Fitting a nanobody to an archaeal lipoate--protein ligase

The site on this archaeal lipoate--protein ligase posed a problem of mixed chemistry. Its helices and loops placed aromatic and aliphatic side chains right beside acids and bases, so a binder had to cover greasy surface while accommodating charges of both signs. Here a 121-residue nanobody was mutated against that site, with each mutant built on the current lead and compared with it. All structures and binding effects were predicted by computer, and none was measured in an experiment.

The target sequence, possibly one domain of the enzyme: MIGMASKKVLNGKLVTVLIDYHDMIRKIRISGDFFIHPEESINEIEEFLVGLDVRLEKEVIEYKLRNFIRMRDIKLIGFDEEDLTNVIKEAVK

The starting nanobody: EVQLVESGGGTVQPGGSLRLSCEVSGTISRIYMMGWDRQAPGKQRELVATINILGIPFYADSVKGRFAISRDKDKNTVYLEMNNLKPEDTAVYYCDVIHDLRGGRYAELSWGQGTQVTVSS

Predicted complex (target, then binder):
């Protein structure tokens, strides 16, 4: 299945996800006019999310994203882990 | 009910090696992701390694090249091989697991009770 969603974050940036999934994420692309540092870290986040079940509670996804982002010392500018999680859950509805 | 039991901790000298294990037991239908966190005295708990359902590992920079995470799907067990240990690695190590509850209706995050790793001369 293919899901897509976008959100303009309040006082932030546009975040778009395109998700190929079954019961789990097979592939995800995250795009928008936000900044991420290091820039290549977006690929790490996309790879990390592969295999997560789309029915996970959003709080679990958000917690794992936050811990991963902290572990990899990634900086998100114009959105945060909660914003990304919300767009993911919207895309797989 | 789900239980996570860590083992393999202990005391080693700098440069030493340890292998941690975490066995997941109970009524589980599926495991999605497993990881290792650590907490040193007076510090916040931090994720140091995680492995997704496809077997792709991710590491904190402080342990990259020294630690290796792996899982055995048949035994619902995750391992952390720790090599070239340093005093800074001294902490309680906890496994974390994302698993099914209630026949795959949704998933939960569970934590183990921890195993102590001490690196000192």
């Amino acid at each position: 299945m293919i899901g897509m969603a976008s959100k303009k974050v309040l006082n932030g940036k546009l975040v778009t996800v395109l998700i190929d999934y079954h019961d789990m994420i097979r592939k995800i692309r995250i795009s928008g006019d936000f900044f991420i540092h290091p820039e290549e870290s977006i690929n790490e986040i996309e790879e990390f999310l592969v295999g997560l079940d789309v029915r996970l509670e959003k709080e679990v996804i958000e917690y794992k994203l936050r811990n991963f982002i902290r572990m990899r010392d990634i900086k998100l500018i114009g959105f945060d882990e909660e914003d990304l999680t919300n767009v993911i859950k919207e895309a797989v509805k | 009910e789900v239980q996570l039991v860590e083992s393999g901790g202990g005391t080693v000298q700098p440069g030493g090696s340890l292998r941690l294990s975490c066995e997941v037991s109970g009524t589980i239908s599926r495991i999605y992701m497993m990881g290792w966190d650590r907490q040193a005295p007076g510090k916040q708990r931090e994720l140091v390694a995680t492995i997704n359902i496809l077997g792709i590992p991710f590491y904190a920079d402080s342990v990259k090249g020294r630690f290796a995470i792996s899982r055995d799907k048949d035994k619902n067990t995750v391992y952390l091989e720790m090599n070239n240990l340093k005093p800074e690695d001294t902490a309680v190590y906890y496994c974390d697991v994302i698993h099914d509850l209630r026949g795959g209706r949704y998933a939960e995050l569970s934590w183990g009770q921890g195993t102590q790793v001490t690196v000192s001369s």

Residues are numbered sequentially along each chain, not by an antibody scheme, and mutations always refer to the nanobody.

1. M33D replaced a CDR1 methionine that rested against the target's Phe48 and Leu52. Computed binding went down. Asp33 gave up that packing and formed a salt bridge with the target's Lys64, while the nanobody's Asp96 lost its own bridge to the same lysine. The mutant had probably paid for a swap of ionic partners with useful hydrophobic contact.

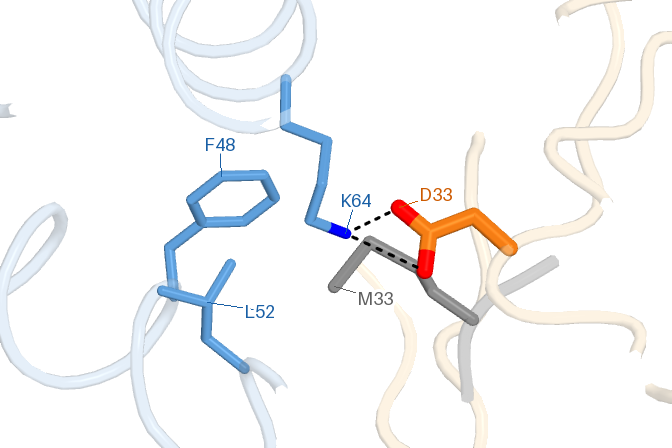
M33D beside the target's Phe48, Leu52 and Lys64, with the old side chain in gray, the new one in orange and target residues in blue. In every panel, a dashed line is a polar contact in that particular model; only those that persist from model to model count as bonds in the text.

2. L54F changed a CDR2 leucine that lay on the target's Val50. Computed binding went up, and this mutant became the current lead. Phe54 stayed on Val50, where its broad ring may have covered the nonpolar surface more fully. Elsewhere, the nanobody's Leu109 reached the target's Lys64, and its Ile56 left the target's Glu47.

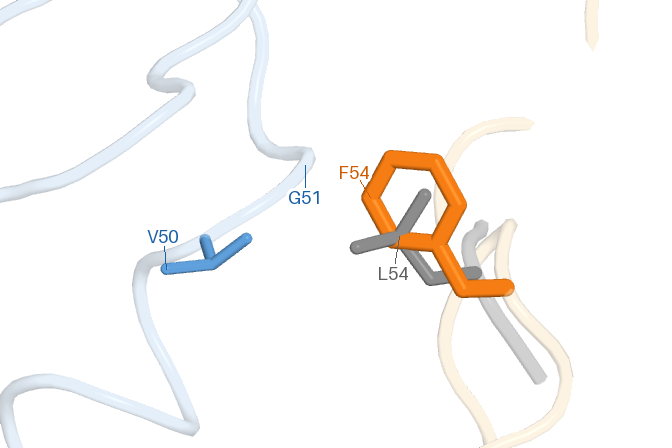
L54F with the target's Val50 and Gly51.

3. I53V shortened the neighboring CDR2 residue, which touched the target's Met24 and Gly51. The result was a drop in computed binding. Val53 kept Met24 but no longer reached Gly51, and the nanobody's Phe54 picked up contact with Met24. With one carbon fewer, valine may have filled the space between these target loops less snugly.

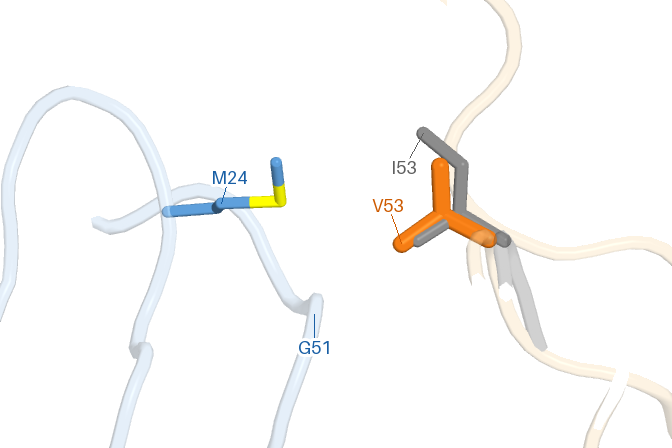
I53V near the target's Met24 and Gly51.

4. L109Q put an amide in place of a CDR3 leucine that leaned on the target's Tyr63 and Lys64. Computed binding went down sharply. Gln109 held only Tyr63, and the nanobody's Tyr32 slipped off the target's Met24. An aromatic ring and the hydrocarbon stem of a lysine make good neighbors for leucine, whereas glutamine probably shed water there without gaining a hydrogen bond in return.

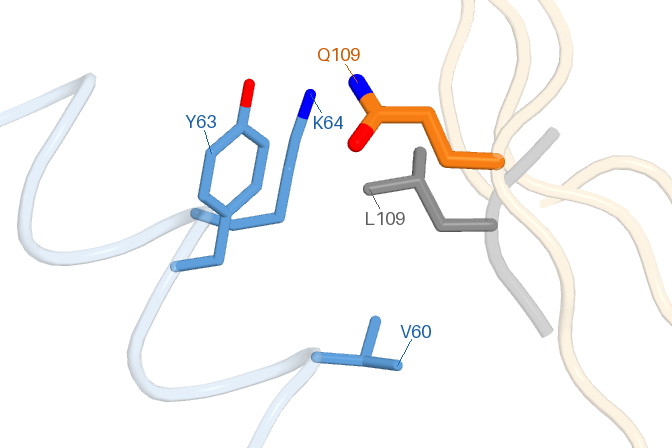
L109Q alongside the target's Val60, Tyr63 and Lys64.

5. M33N returned to the CDR1 methionine, which in the current lead contacted the target's Phe48. Computed binding fell a long way. The predicted complex was too uncertain to assign contacts to Asn33. Together with the aspartate result, this suggested that a short polar side chain was a poor match for the surface around Phe48.

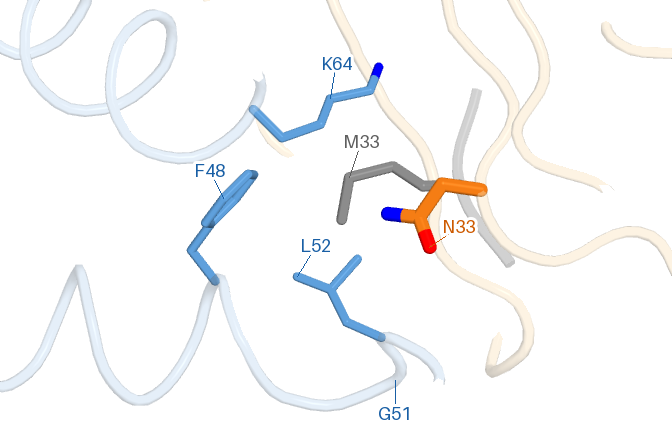
M33N with the target's Phe48, Gly51, Leu52 and Lys64.

6. Y32K exchanged a CDR1 tyrosine that lay against the target's Met24 and Asp53 and hydrogen-bonded to the latter. Computed binding went down steeply. Lys32 still touched both and made salt bridges with the target's Asp23 and Asp53, but it also sat close to the target's positive Arg55. Repulsion and the loss of the flat ring plausibly outweighed the new ion pairs, which are often worth little when exposed to water.

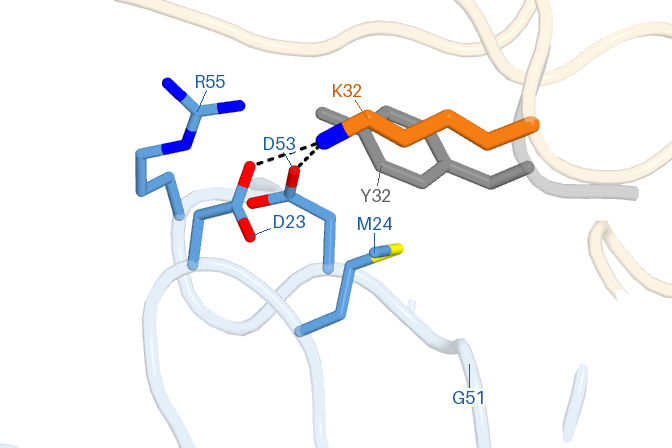
Y32K among the target's Asp23, Met24, Asp53 and Arg55.

7. A107S added a hydroxyl to a CDR3 alanine that touched the target's Leu56. Computed binding rose, so the current lead now carried L54F+A107S. Ser107 kept Leu56, settled against the target's Asp53 and hydrogen-bonded to it. A small donor seemed well suited to reaching that acid without crowding the leucine. Other shifts may have contributed, including a salt bridge from the nanobody's Asp100 to the target's Arg55, although the nanobody's Leu109 lost touch with the target's Lys64.

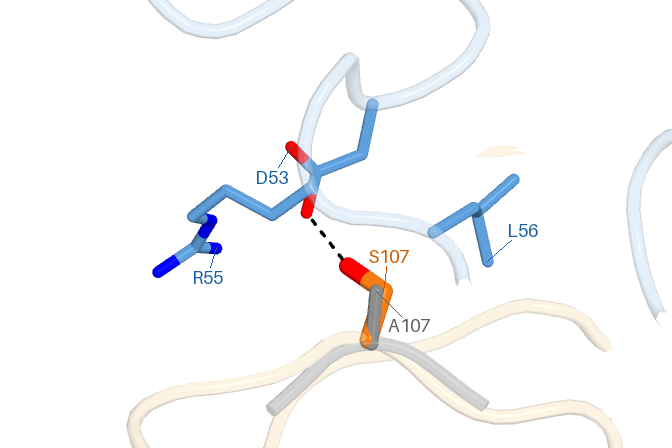
A107S next to the target's Asp53, Arg55 and Leu56.

8. R105D reversed the charge of a CDR3 arginine whose backbone hydrogen-bonded to the target's Arg55. Computed binding was essentially unchanged, and the lead was retained. Asp105 only grazed Arg55, forming no salt bridge despite its opposite charge. This side chain probably lay too far toward the edge of the interface for its charge to matter much.

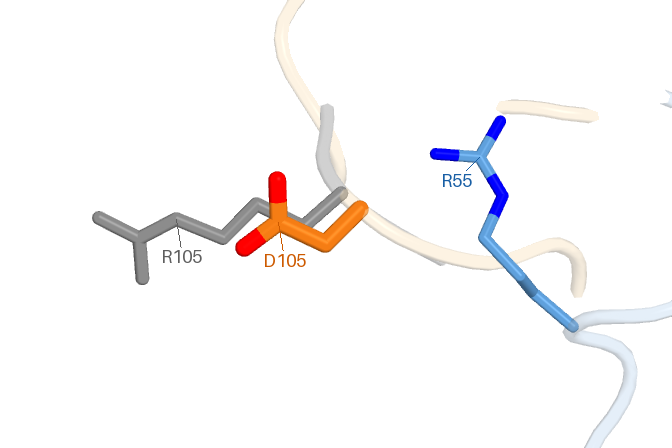
R105D and the target's Arg55.

9. S107R placed a long, basic side chain where serine had hydrogen-bonded to the target's Asp53 and touched Leu56. Computed binding held steady, and Ser107 stayed in the lead. Arg107 formed a salt bridge with Asp53 and lay along the target's Arg55 and Leu56. The position evidently had room for a large residue, but attraction to the acid may have been offset by repulsion from Arg55.

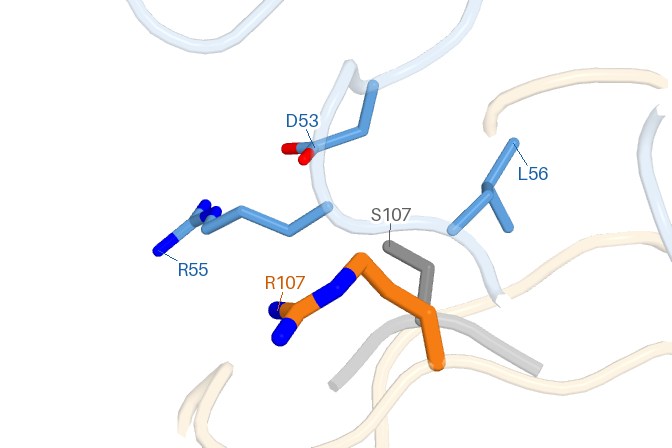
S107R with the target's Asp53, Arg55 and Leu56.

10. F58I removed a CDR2 ring that sat against the target's Glu47, Phe48 and Phe68. A large fall in computed binding followed. Ile58 still met both phenylalanines but lost Glu47, and nearby the nanobody's Leu47 and Thr50 came away from the target's Asn67 and Phe48, respectively. Being hydrophobic was apparently not enough, and this helical surface seemed to need the reach and flat face of an aromatic ring.

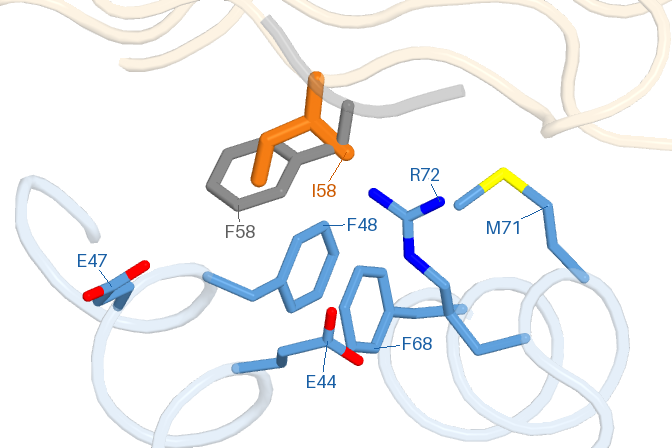
F58I amid target residues including Glu47, Phe48 and Phe68.

11. R105H again replaced the CDR3 arginine whose main chain bonded to the target's Arg55. There was no appreciable change in computed binding, and the mutation was not kept. Like aspartate, His105 made only glancing contact with Arg55. Similar results from three quite different side chains suggested that neither the residue's identity nor its backbone hydrogen bond contributed much.

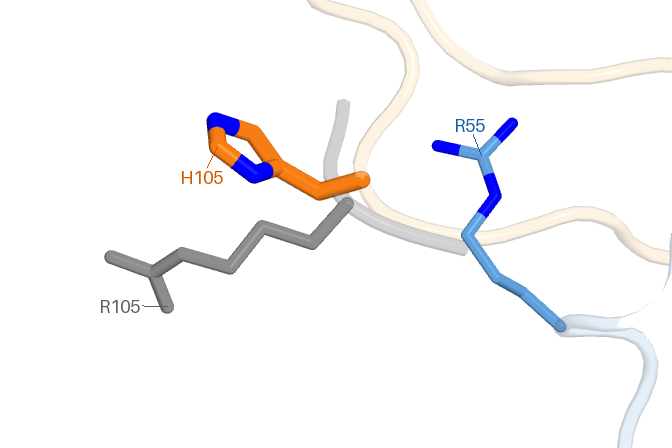
R105H beside the target's Arg55.

12. I98M altered a CDR3 isoleucine that nestled against the target's Leu56 and Lys64. Computed binding went down heavily. No reliable binding geometry emerged, so contacts could not explain the loss. One possibility was that the compact, branched isoleucine fitted this spot or supported the loop in a way that the longer, more flexible methionine could not.

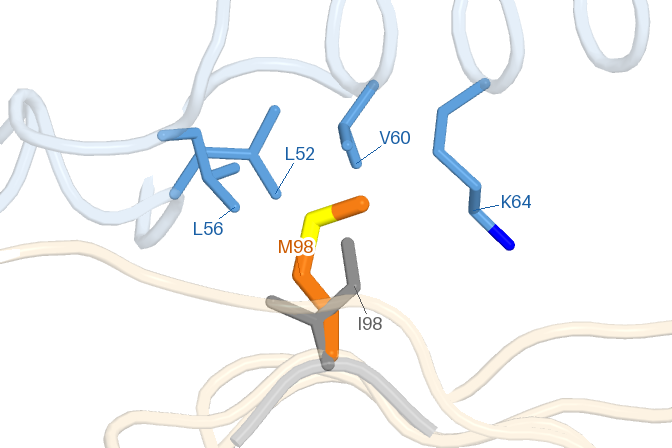
I98M, overlaid on the earlier design's pose, with the target's Leu52, Leu56, Val60 and Lys64.

13. I98Q+Y106D+S107N changed three CDR3 residues together. Ile98 had contacted the target's Leu56 and Lys64, Tyr106 had just brushed its Arg55, and Ser107 had touched its Leu56 and hydrogen-bonded to its Asp53. Computed binding dropped severely, and the mutant could not be placed on the target with confidence. Losing Ile98 was a reasonable suspect after the methionine result, but the three effects could not be separated.

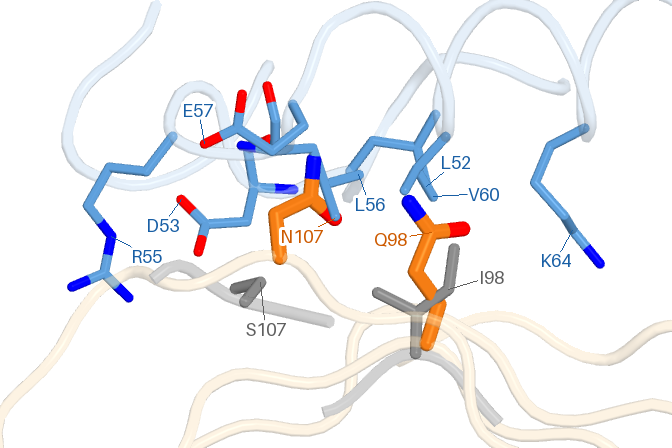
I98Q and S107N, overlaid on the earlier design's pose, with target residues including Asp53, Arg55, Leu56 and Lys64.

14. D100Y replaced a CDR3 aspartate that bridged to the target's Arg55 while sitting near its like-charged Asp53. Computed binding stayed about level, leaving the lead as it was. Tyr100 lay against the target's Arg55 and Leu56 and hydrogen-bonded to their backbone, while the nanobody's Thr50 traded contact with the target's Phe48 for a hydrogen bond to its Lys64. The new contacts and relief from repulsion may have roughly repaid the lost salt bridge.

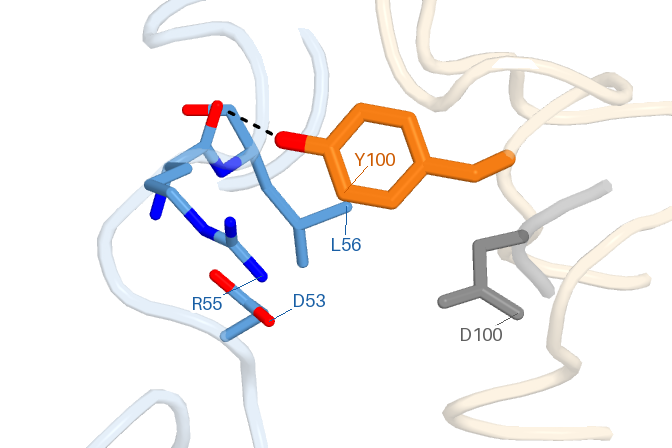
D100Y near the target's Asp53, Arg55 and Leu56.

15. F58E put an acid in place of the CDR2 ring that covered the target's Glu47, Phe48 and Phe68. Computed binding went far down. Glu58 kept Phe68 and found a salt bridge with the target's Arg72, but it lost Phe48 and brought a negative charge close to Glu47. As with isoleucine, the missing ring was the likely problem, here perhaps compounded by repulsion.

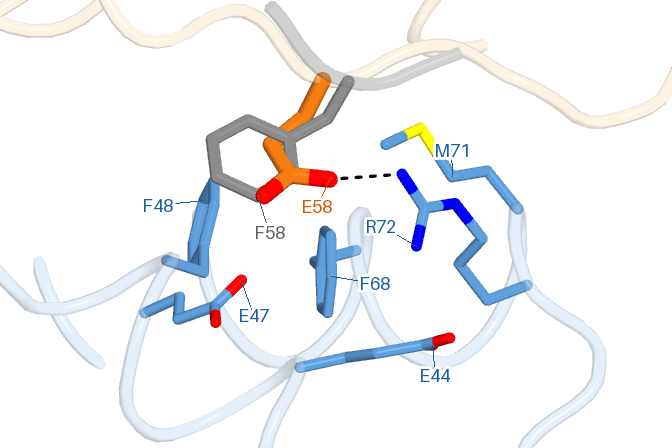
F58E with target residues including Glu47, Phe48, Phe68 and Arg72.

16. I53L+D100S+S107D combined one CDR2 mutation with two in CDR3. Ile53 had touched the target's Met24 and Gly51, Asp100 had paired with its Arg55, and Ser107 had engaged its Asp53 and Leu56. Computed binding fell substantially. Leu53 retained only Met24, and neither Ser100 nor Asp107 held a lasting contact with the target. Placing an acid where a donor had met Asp53 was probably unfavorable, though no single mutation could be blamed.

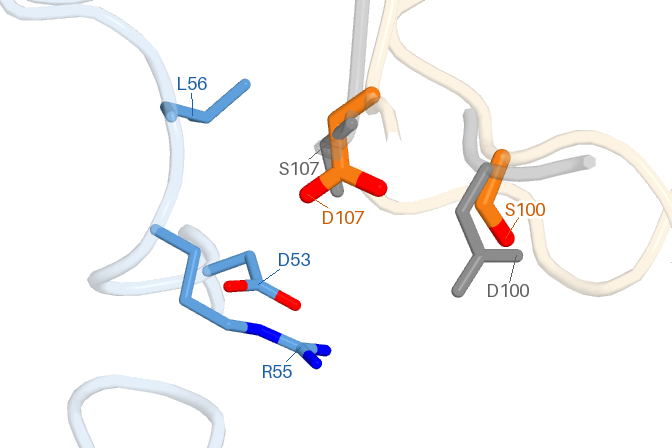
S107D and D100S beside the target's Asp53, Arg55 and Leu56.

17. M33L+P57I+R105D touched all three CDRs. Met33 had rested on the target's Phe48 and Leu52, Pro57 had no stable target contact, and the backbone of Arg105 had bonded to the target's Arg55. Computed binding went up, and all three mutations entered the current lead. Leu33 preserved the hydrophobic contacts, Ile57 stayed off the target, and Asp105 skimmed Arg55. On either side of position 57, the nanobody's Ile56 gained the target's Glu47 and its Phe58 gained the target's Glu44, although its Thr50 and Ile53 lost the target's Phe48 and Gly51, respectively. R105D alone had been neutral, so a better fit at 33 or a CDR2 freed of its proline might have been responsible, but neither was tested alone.

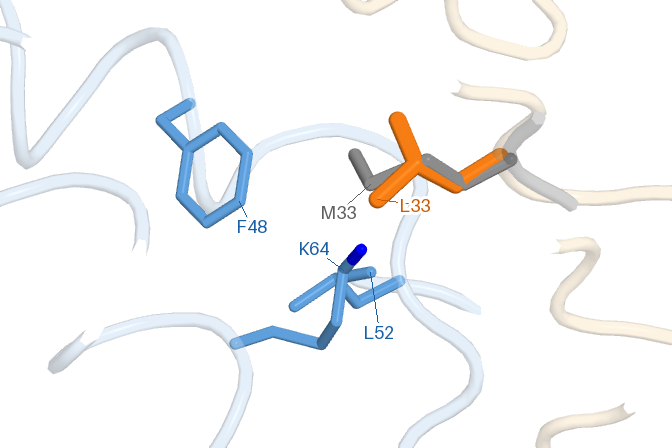
M33L with the target's Phe48, Leu52 and Lys64.

18. N52V replaced a CDR2 asparagine that hydrogen-bonded to the backbone of the target's Val50. Computed binding went down by a wide margin. Val52 could not make that bond and scarcely reached the target's Phe48 and Val50. The nanobody's Leu33 also lost the target's Leu52, and its Phe54 lost the target's Gly51. The asparagine had probably served as a polar anchor that held its hydrophobic neighbors in position.

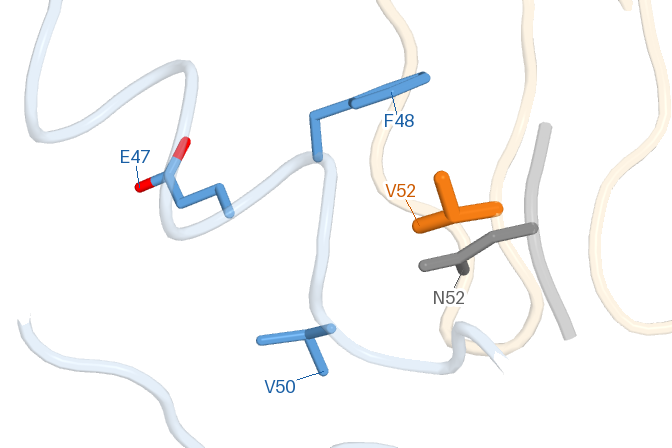
N52V near the target's Glu47, Phe48 and Val50.

The best design overall was mutant 17, which carried M33L+L54F+P57I+R105D+A107S. Its computed binding was far above that of the starting nanobody, and its interface was predicted with confidence.

Its sequence: EVQLVESGGGTVQPGGSLRLSCEVSGTISRIYLMGWDRQAPGKQRELVATINIFGIIFYADSVKGRFAISRDKDKNTVYLEMNNLKPEDTAVYYCDVIHDLRGGDYSELSWGQGTQVTVSS

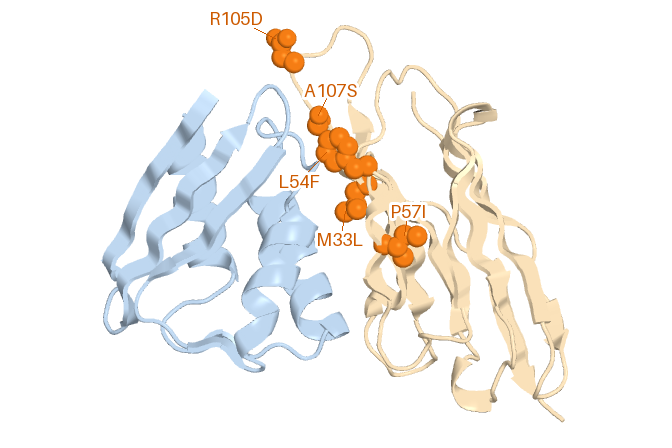
The whole final complex, with the target in pale blue, the nanobody in pale orange and the side chains that differ from the start as orange spheres.

For this target, the predictions favored well-fitted hydrophobic side chains at the heart of the interface. On the nanobody, that meant phenylalanine at 58 against the target's Phe48 and Phe68, phenylalanine at 54 over its Val50, and leucine or methionine at 33 against its Phe48 and Leu52. Isoleucine was preferred at 53 by the target's Met24 and at 98 by its Leu56 and Lys64, as was leucine at 109 on its Tyr63.

The favored polar groups were precisely placed: the nanobody's Asn52 on the backbone of the target's Val50, and its Tyr32 and Ser107 on the target's Asp53. Position 107 also accepted arginine, 100 accepted tyrosine, and 105 tolerated both replacements tried. Salt bridges from the nanobody's Arg30, Asp61 and Asp96 to the target's Asp23, Arg72 and Lys64, respectively, were present in the best design, but those nanobody positions were never varied.

The predictions argued against polar replacements at 33 and 109, against removing the hydrogen-bonding group at 52, and against assuming that any hydrophobic residue would do at 53, 58 or 98. They also disfavored trading packing for charge, since new salt bridges at 32, 33 and 58 each came with lower computed binding.